The target was a phytanoyl-CoA dioxygenase family protein from Aliiroseovarius halocynthiae.

Target sequence: MVGGSVTANPPSRKSEFKETGHLWLRGALSEEELAPFDAVAEQNARAGQRLSVNGLGLAGVLAGDAHLQALINEVDPKARPVRAVSFNKSEHANWGVPWHQDRVICVDQKHDVPGFTNWTEKAGIVHCEPPAELLQQMLFVRVHLDDTDERNGAMQTAVGTHVLGVVPSEQAEAATAGFPIDTGDARRGDVLIMNMLTLHASKPAVTQSSRRVFRFDYAGFDLPLPLKWATG

Starting minibinder sequence: LLFKIKAIENGDNYKIYIYAGGNVEVEELTEERFKEFLEDLKSFSEVMFDIDFVVRFFDKDGRLVKEIKSVEELR

Folding the sequences together gives this model.
């Protein structure tokens, strides 16, 4: 029985995440674990590509017993993937994205449910803005396939801004004032977990390099009936 | 978040102004690069659900010749 530290333990990943809404897991995924991501990225060379969370290419890495899922479960034991996107920004897709929050979810079809507003449809997929308290319970997760830094347009985050709730887009940059800015430096295999409402941005790249990233949204709750998460 | 894009024909090239979040980015693109830019914009709009685009095209005389309010309208 190992009992090396009896009086002071380092904060848990759950506790650190609860305090900041922001957690880097450096070197979290091995090359063997990244290989399925590489295969999916090779097949989907578009600058942005919606993926099915139940698709065969991702099924193993998103499975309930996968290492990534275990890492996510340290933050939220009930969280499961509800949206997946791959990004492969290149010299052709090199514009900055100003400070903003992600505030919409994908559902299987529209239903009038109180608190669910701003209904839209993009590429045949139904979206809405849920109540802010549901967004506060969601995770924005990035798996990095390539090294990123400010020079190749890494995603910046304003750490702790999730506590502000929903911030109108025209006020987003000003709202970052007084919060620490994480420049988004990452190596291949690093995972970022952040609260869905964390303000984030990116600058245009000034170098020519591959920037393959997978984004997953996780939720630990079911939507109120008759709403259901999109099946893909 | 709304990106407003102003594309001005300048000979065989396009001068592109990208307005978002109170900032402006300016680029000059060949026709080939501009077509790639539009294809990438469409690709991103299909997955960046919190981001909308409006594209306004201007001729060399500064006249508005086309306005696209959804990326499904891009060709």
């Amino acid at each position: 029985m190992v009992g090396g530290s009896v009086t002071a333990n380092p904060p848990s990943r759950k506790s650190e995440f609860k305090e900041t809404g922001h957690l880097w897991l450096r070197g979290a995924l091995s090359e063997e674990e990244l290989a399925p991501f590489d295969a999916v990225a090779e097949q989907n060379a578009r600058a942005g590509q919606r993926l099915s969370v139940n698709g065969l290419g991702l099924a193993g890495v998103l499975a309930g017993d996968a290492h990534l899922q275990a890492l996510i479960n340290e933050v939220d034991p009930k969280a499961r993937p509800v949206r997946a996107v791959s990004f492969n920004k290149s010299e052709h897709a090199n514009w900055g994205v100003p400070w903003h929050q992600d505030r919409v979810i994908c559902v299987d079809q529209k239903h009038d449910v109180p608190g669910f507003t701003n209904w839209t449809e993009k590429a045949g997929i139904v979206h809405c803005e849920p109540p802010a308290e549901l967004l506060q319970q969601m995770l924005f997760v990035r798996v990095h396939l390539d090294d990123t830094d400010e020079r190749n347009g890494a995603m910046q985050t304003a750490v702790g801004t999730h506590v502000l709730g929903v911030v109108p887009s025209e006020q987003a940059e000003a709202a970052t004032a007084g919060f620490p800015i994480d420049t988004g430096d990452a190596r291949r295999g690093d995972v970022l977990i952040m609260n869905m409402l964390t303000l984030h941005a990116s600058k245009p790249a000034v170098t020519q390099s591959s920037r393959r990233v997978f984004r997953f949204d996780y939720a630990g709750f079911d939507l109120p009936l008759p709403l259901k998460w999109a099946t893909g | 978040l709304l990106f407003k894009i102003k594309a001005i024909e300048n000979g065989d090239n396009y001068k592109i102004y990208i307005y978002a979040g109170g900032n402006v980015e300016v680029e000059e693109l060949t026709e080939e690069r501009f077509k790639e830019f539009l294809e990438d914009l469409k690709s991103f709009s299909e997955v960046m659900f919190d981001i909308d685009f409006v594209v306004r095209f201007f001729d060399k005389d500064g006249r508005l010749v086309k306005e696209i309010k959804s990326v499904e309208e891009l060709r």

All structures and binding outcomes described here were computed rather than measured.

When introduced into the starting binder, F3L had no appreciable effect on predicted binding. In the first strand, phenylalanine had touched target W95, V97 and P98, whereas the smaller leucine reached only P98. Binder F44 gained contact with target V97, possibly compensating. The starting design remained the template, the best design so far.

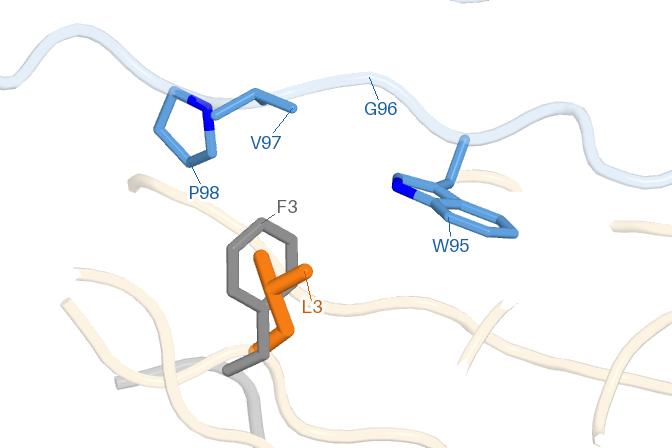
F3L near target W95, G96, V97 and P98, with the old side chain gray, the new one orange and target residues blue. In every panel, a dashed line is a polar contact in that particular model; the text goes by what most predictions agree on, which may be fewer bonds.

Our calculations indicated that R33K+M48I was neutral toward complex formation. Helix residue R33 had formed a salt bridge with target E91 and a hydrogen bond with target H92, while lysine only grazed H92. Loop residue I48 preserved methionine's contact with target F87 but not its backbone hydrogen bond to target K122. Neither mutation was kept.

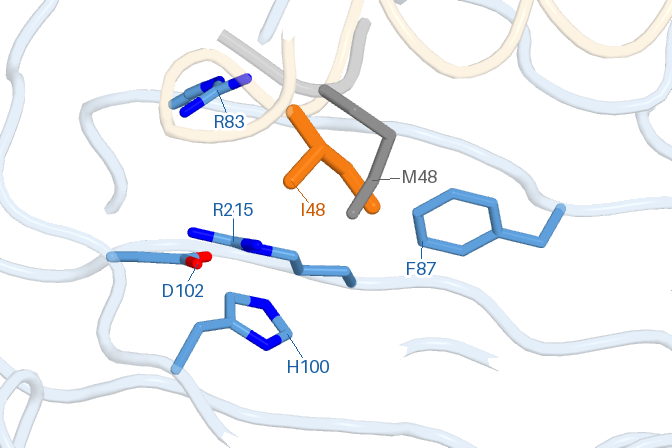
M48I near target R83, F87, H100, D102 and R215.

D40T+E46S, in the first helix, was predicted to be unfavorable. Threonine lost aspartate's hydrogen bond to the target A93 backbone, although it added contact with target W95. Serine gave up glutamate's salt bridge with target R46. Either polar loss could have contributed, and the pair was discarded.

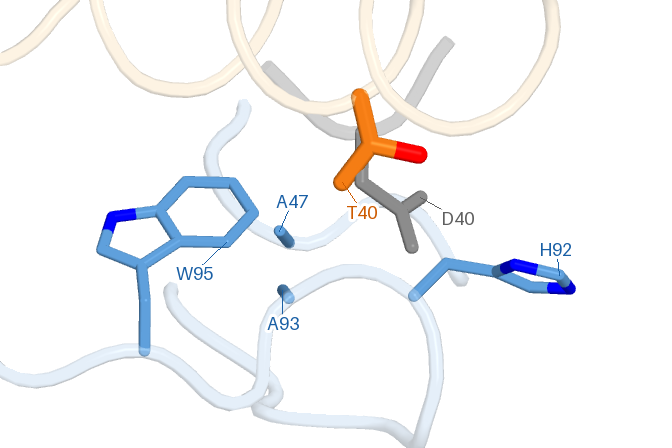
D40T near target A47, H92, A93 and W95.

Against the target, the E25Q form was predicted to perform better than the template. This third-strand residue retained its hydrogen bond to the target G96 backbone and its contact with target P204, and added a hydrogen bond to the target N94 backbone. An amide can donate as well as accept hydrogen bonds, which probably suited this stretch of exposed backbone. The mutant became the template.

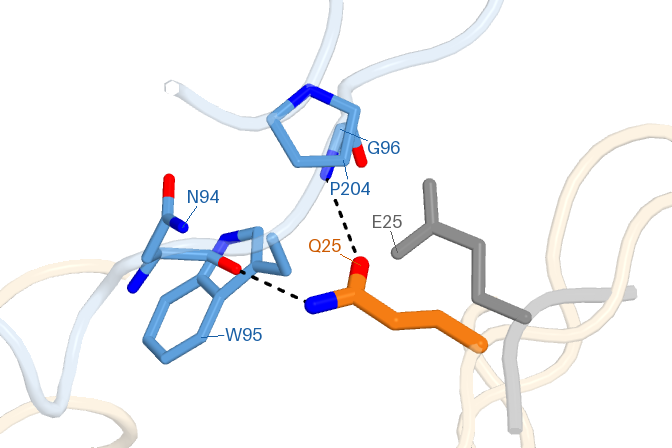
E25Q near target N94, W95, G96 and P204.

The F49P mutant outperformed the template in the calculations. In the loop after the first helix, phenylalanine had contacted target V104, C106, K122, I125 and H127. Proline touched a smaller patch comprising target R83, V104 and H127. Nearby, binder E46 lost its salt bridge with target R46 but gained a backbone hydrogen bond to target R50. Proline may have helped by restraining the loop, and it was carried forward.

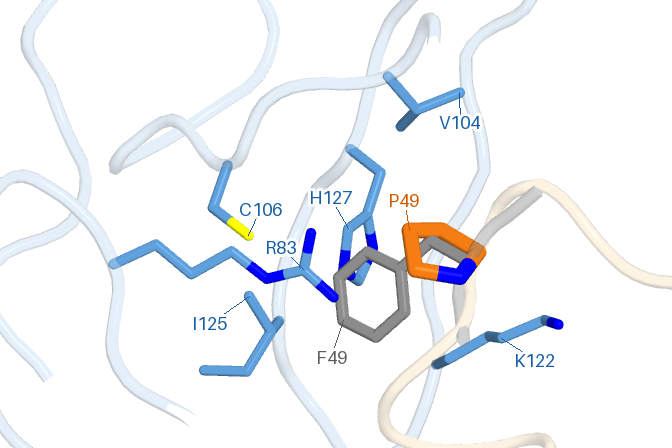
F49P near target R83, V104, C106, K122, I125 and H127.

Introduced alone, R33K left predicted binding essentially unchanged. Arginine's salt bridge with target E91 gave way to a glancing contact, while binder E36 gained a salt bridge with target R46, perhaps offsetting the loss. The template was retained.

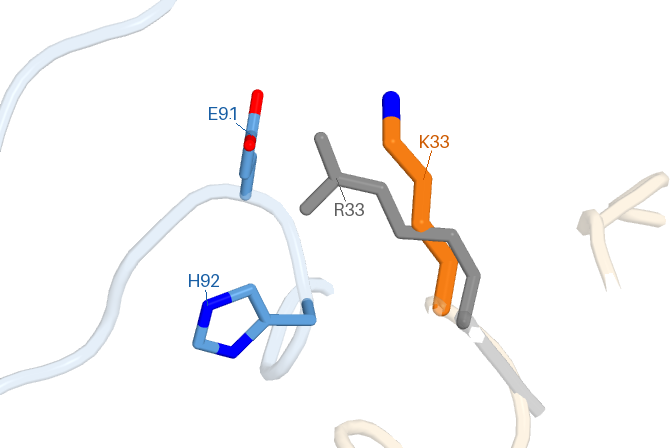
R33K near target E91 and H92.

Our calculations indicated that E9K+R33K favored complex formation. Position 9, in the first strand, made no sustained target contact with either side chain, and K33 here preserved the salt bridge with target E91. Binder E36 paired with target R46, and binder E72 met target K122. Because R33K alone had been neutral, the gain probably required E9K, although the contacts did not reveal how it acted. The double mutant became the template.

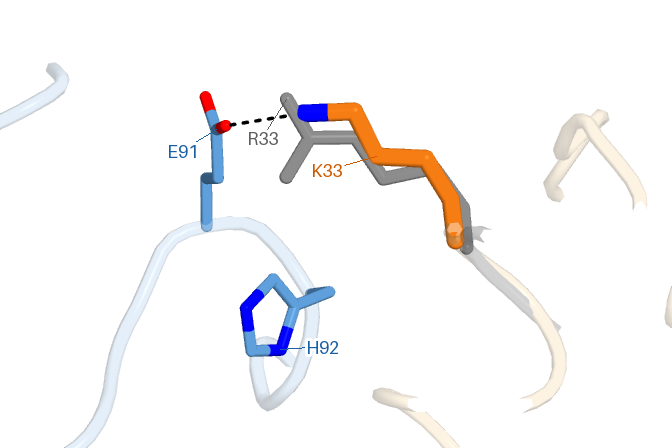
R33K, from the double mutant, near target E91 and H92.

G21N was computed to be unfavorable and was dropped. The loop glycine had only brushed target P98 and E173, whereas asparagine lay against P98 and hydrogen-bonded to the target S169 backbone. However, binder E36, E39 and D40 all lost interactions with target R46, suggesting that accommodating a side chain here disturbed the fit of the helix.

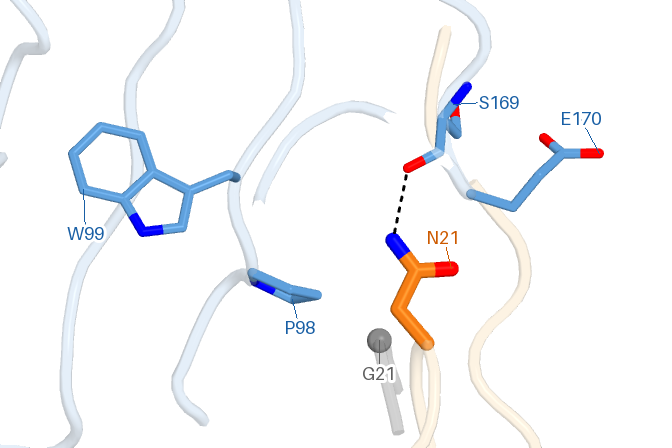
G21N near target P98, W99, S169 and E170.

The L1Q form was predicted to bind less well than the template and was not kept. The N-terminal leucine had rested against target P98 and H100, with a backbone hydrogen bond to target S169. Glutamine retained only the H100 contact and added a hydrogen bond to the target W99 backbone, apparently a poor exchange for nonpolar packing against proline.

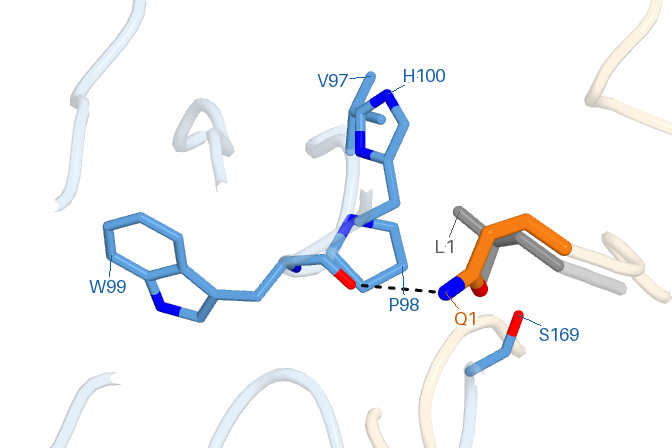
L1Q near target V97, P98, W99, H100 and S169.

The G21N+L38I mutant underperformed the template in the calculations. Asparagine again bonded to the target S169 backbone, and the same helix interactions with target R46 disappeared. Neither leucine nor isoleucine at helix position 38 engaged the target consistently. G21N was the likelier cause, given its effect alone, and both mutations were discarded.

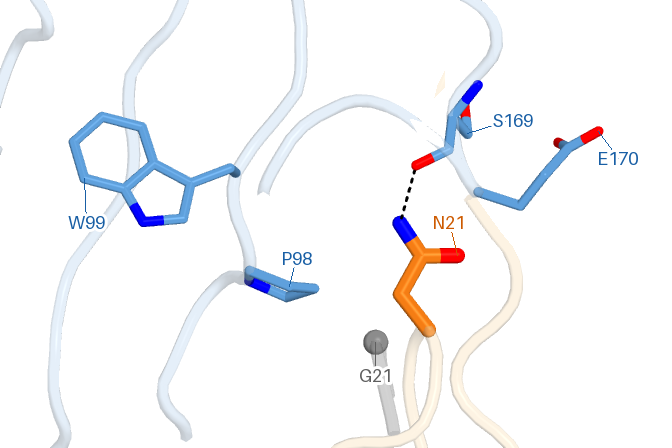
G21N, from the double mutant, near target P98, W99, S169 and E170.

When introduced together, Q25V+D50A impaired predicted binding. Valine still touched target P204 but could not replace glutamine's hydrogen bonds to the target N94 and G96 backbone. In the loop, alanine removed a possible repulsion from target D102, but also aspartate's packing with target D102 and V104 and its hydrogen bond to the target R103 backbone. The two effects could not be separated, and the template stood.

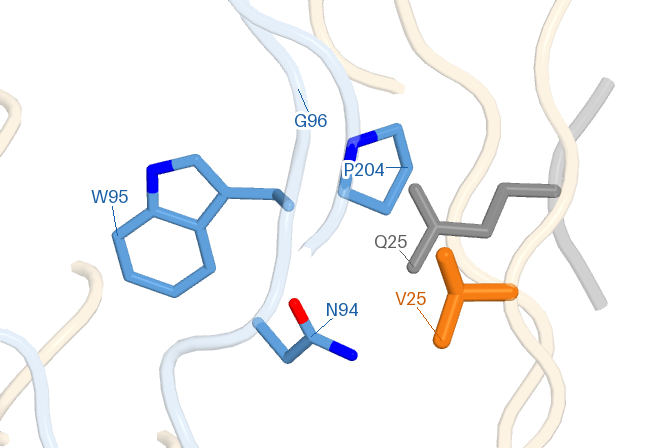
Q25V near target N94, W95, G96 and P204.

Our calculations indicated that D40Y strongly disfavored complex formation. Aspartate had formed a salt bridge with target R46 and hydrogen bonds with target H92 and the target A47 backbone. Tyrosine lay against target A47, H92, A93 and W95 but made none of these bonds, and binder Q25 lost its hold on target N94 and P204. A bulky, uncharged ring appeared poorly suited to this polar site and was not adopted.

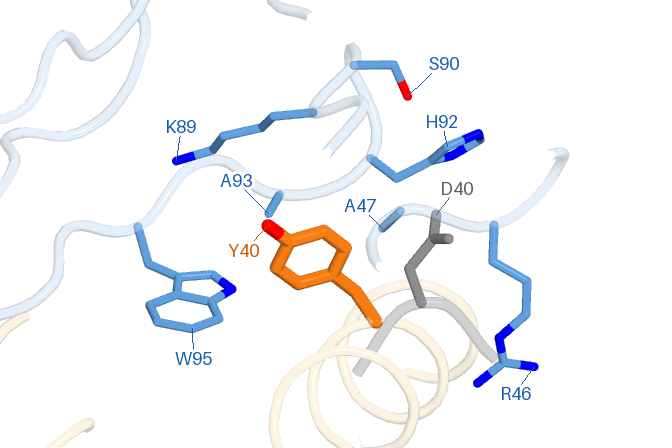
D40Y near target R46, A47, K89, S90, H92, A93 and W95.

R63N had little or no predicted effect, consistent with a loop position where neither residue maintained contact with the target. Binder E72 lost contact with target K122 at no evident cost. The template was unchanged.

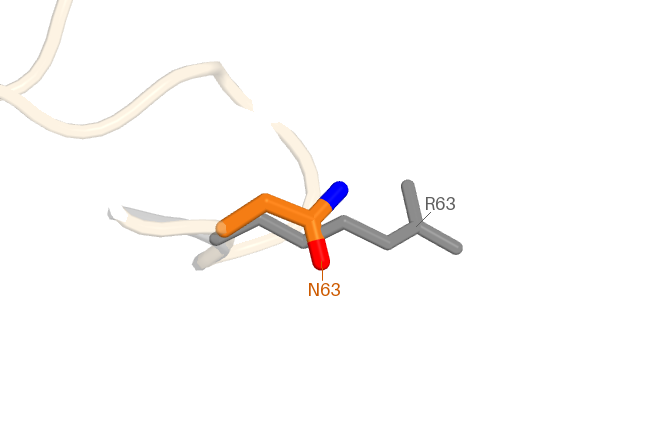
R63N, with no target residue close enough to be drawn.

Against the target, the E39K+E72V form was predicted to perform worse than the template. Helix residue 39 still touched target R46, but now placed a positive charge beside it. Near the C terminus, V72 exchanged glutamate's contact with target K122 for a backbone hydrogen bond to target E121. Repulsion from target R46 was a plausible cause, although untested alone, and the pair was dropped.

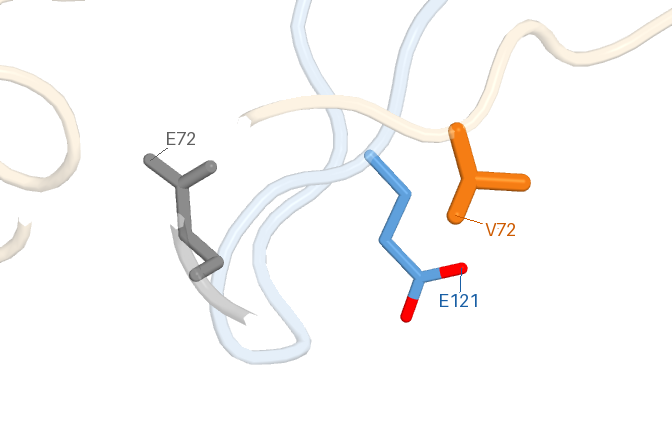
E72V near target E121, with the old binder laid onto the new pose.

The F44Y mutant matched the template in the calculations and was not retained. Both rings at this helix position contacted target F87, K89 and W95, suggesting that the site tolerated a hydroxyl without benefiting from it. Binder E36 and E39 lost their interactions with target R46, so these seemed dispensable here.

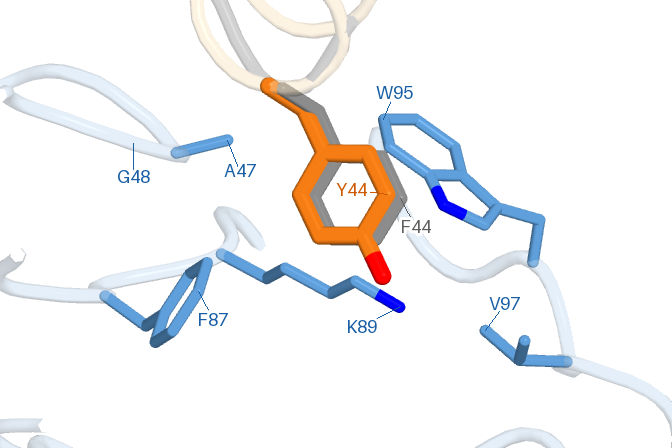
F44Y near target A47, G48, F87, K89, W95 and V97.

Introducing A20D into the second strand weakened predicted binding. Both side chains touched target P98, so the contacts offered little explanation, although a carboxylate against a nonpolar ring may have been costly to desolvate. Alanine was retained.

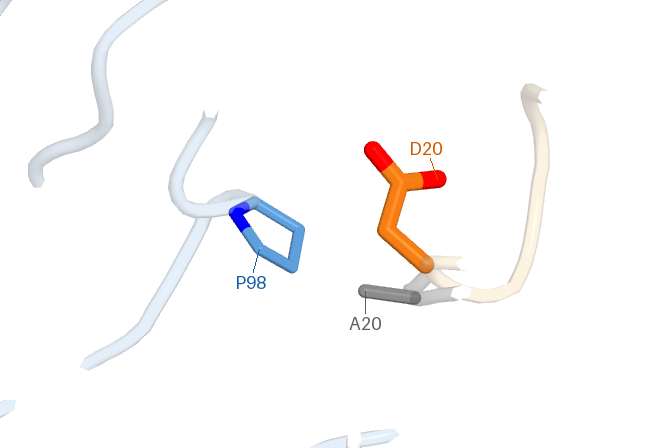
A20D near target P98.

Our calculations indicated that S43T+E46Y disfavored complex formation. In the helix, serine had touched target R46 and hydrogen-bonded to the target A47 and G48 backbone, whereas threonine merely contacted G48. Y46 preserved glutamate's backbone hydrogen bond to target R50 and its contact with target A123. The lost serine bonds may have been responsible, but neither mutation was tested alone, and neither was kept.

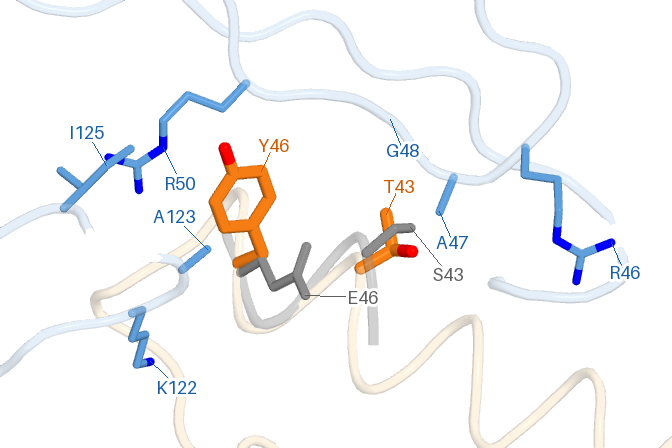
S43T+E46Y near target R46, A47, G48, R50, K122, A123 and I125.

The best design overall was E9K+E25Q+R33K+F49P, which was predicted to bind far better than the starting design, with a confidently modelled interface.

Final sequence: LLFKIKAIKNGDNYKIYIYAGGNVQVEELTEEKFKEFLEDLKSFSEVMPDIDFVVRFFDKDGRLVKEIKSVEELR

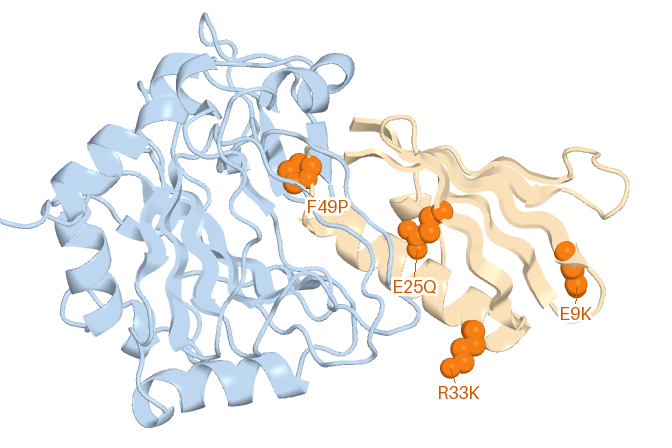
The final complex, with the target pale blue, the binder pale orange and side chains differing from the start shown as orange spheres.

For this target, the predictions favored nonpolar coverage of its F87, W95 and P98, supplied by binder L1, F3, A20, F37, L41, F44, V47 and M48. Leucine at binder position 3 and tyrosine at 44 were tolerated. Among polar contacts, they favored a glutamine at 25 bonding to the target N94 and G96 backbone, and a small acidic residue at 40 facing target R46 and H92. Retaining binder S43 and D50 also appeared prudent, although each was changed only within a pair. Proline was preferred to phenylalanine at 49, and either arginine or lysine could pair position 33 with target E91, with lysine advantageous only alongside E9K. The predictions argued most strongly against a bulky aromatic at binder position 40, and also against glutamine at 1, aspartate at 20 and asparagine at 21 near target P98, and, less certainly, a positive charge at 39 beside target R46.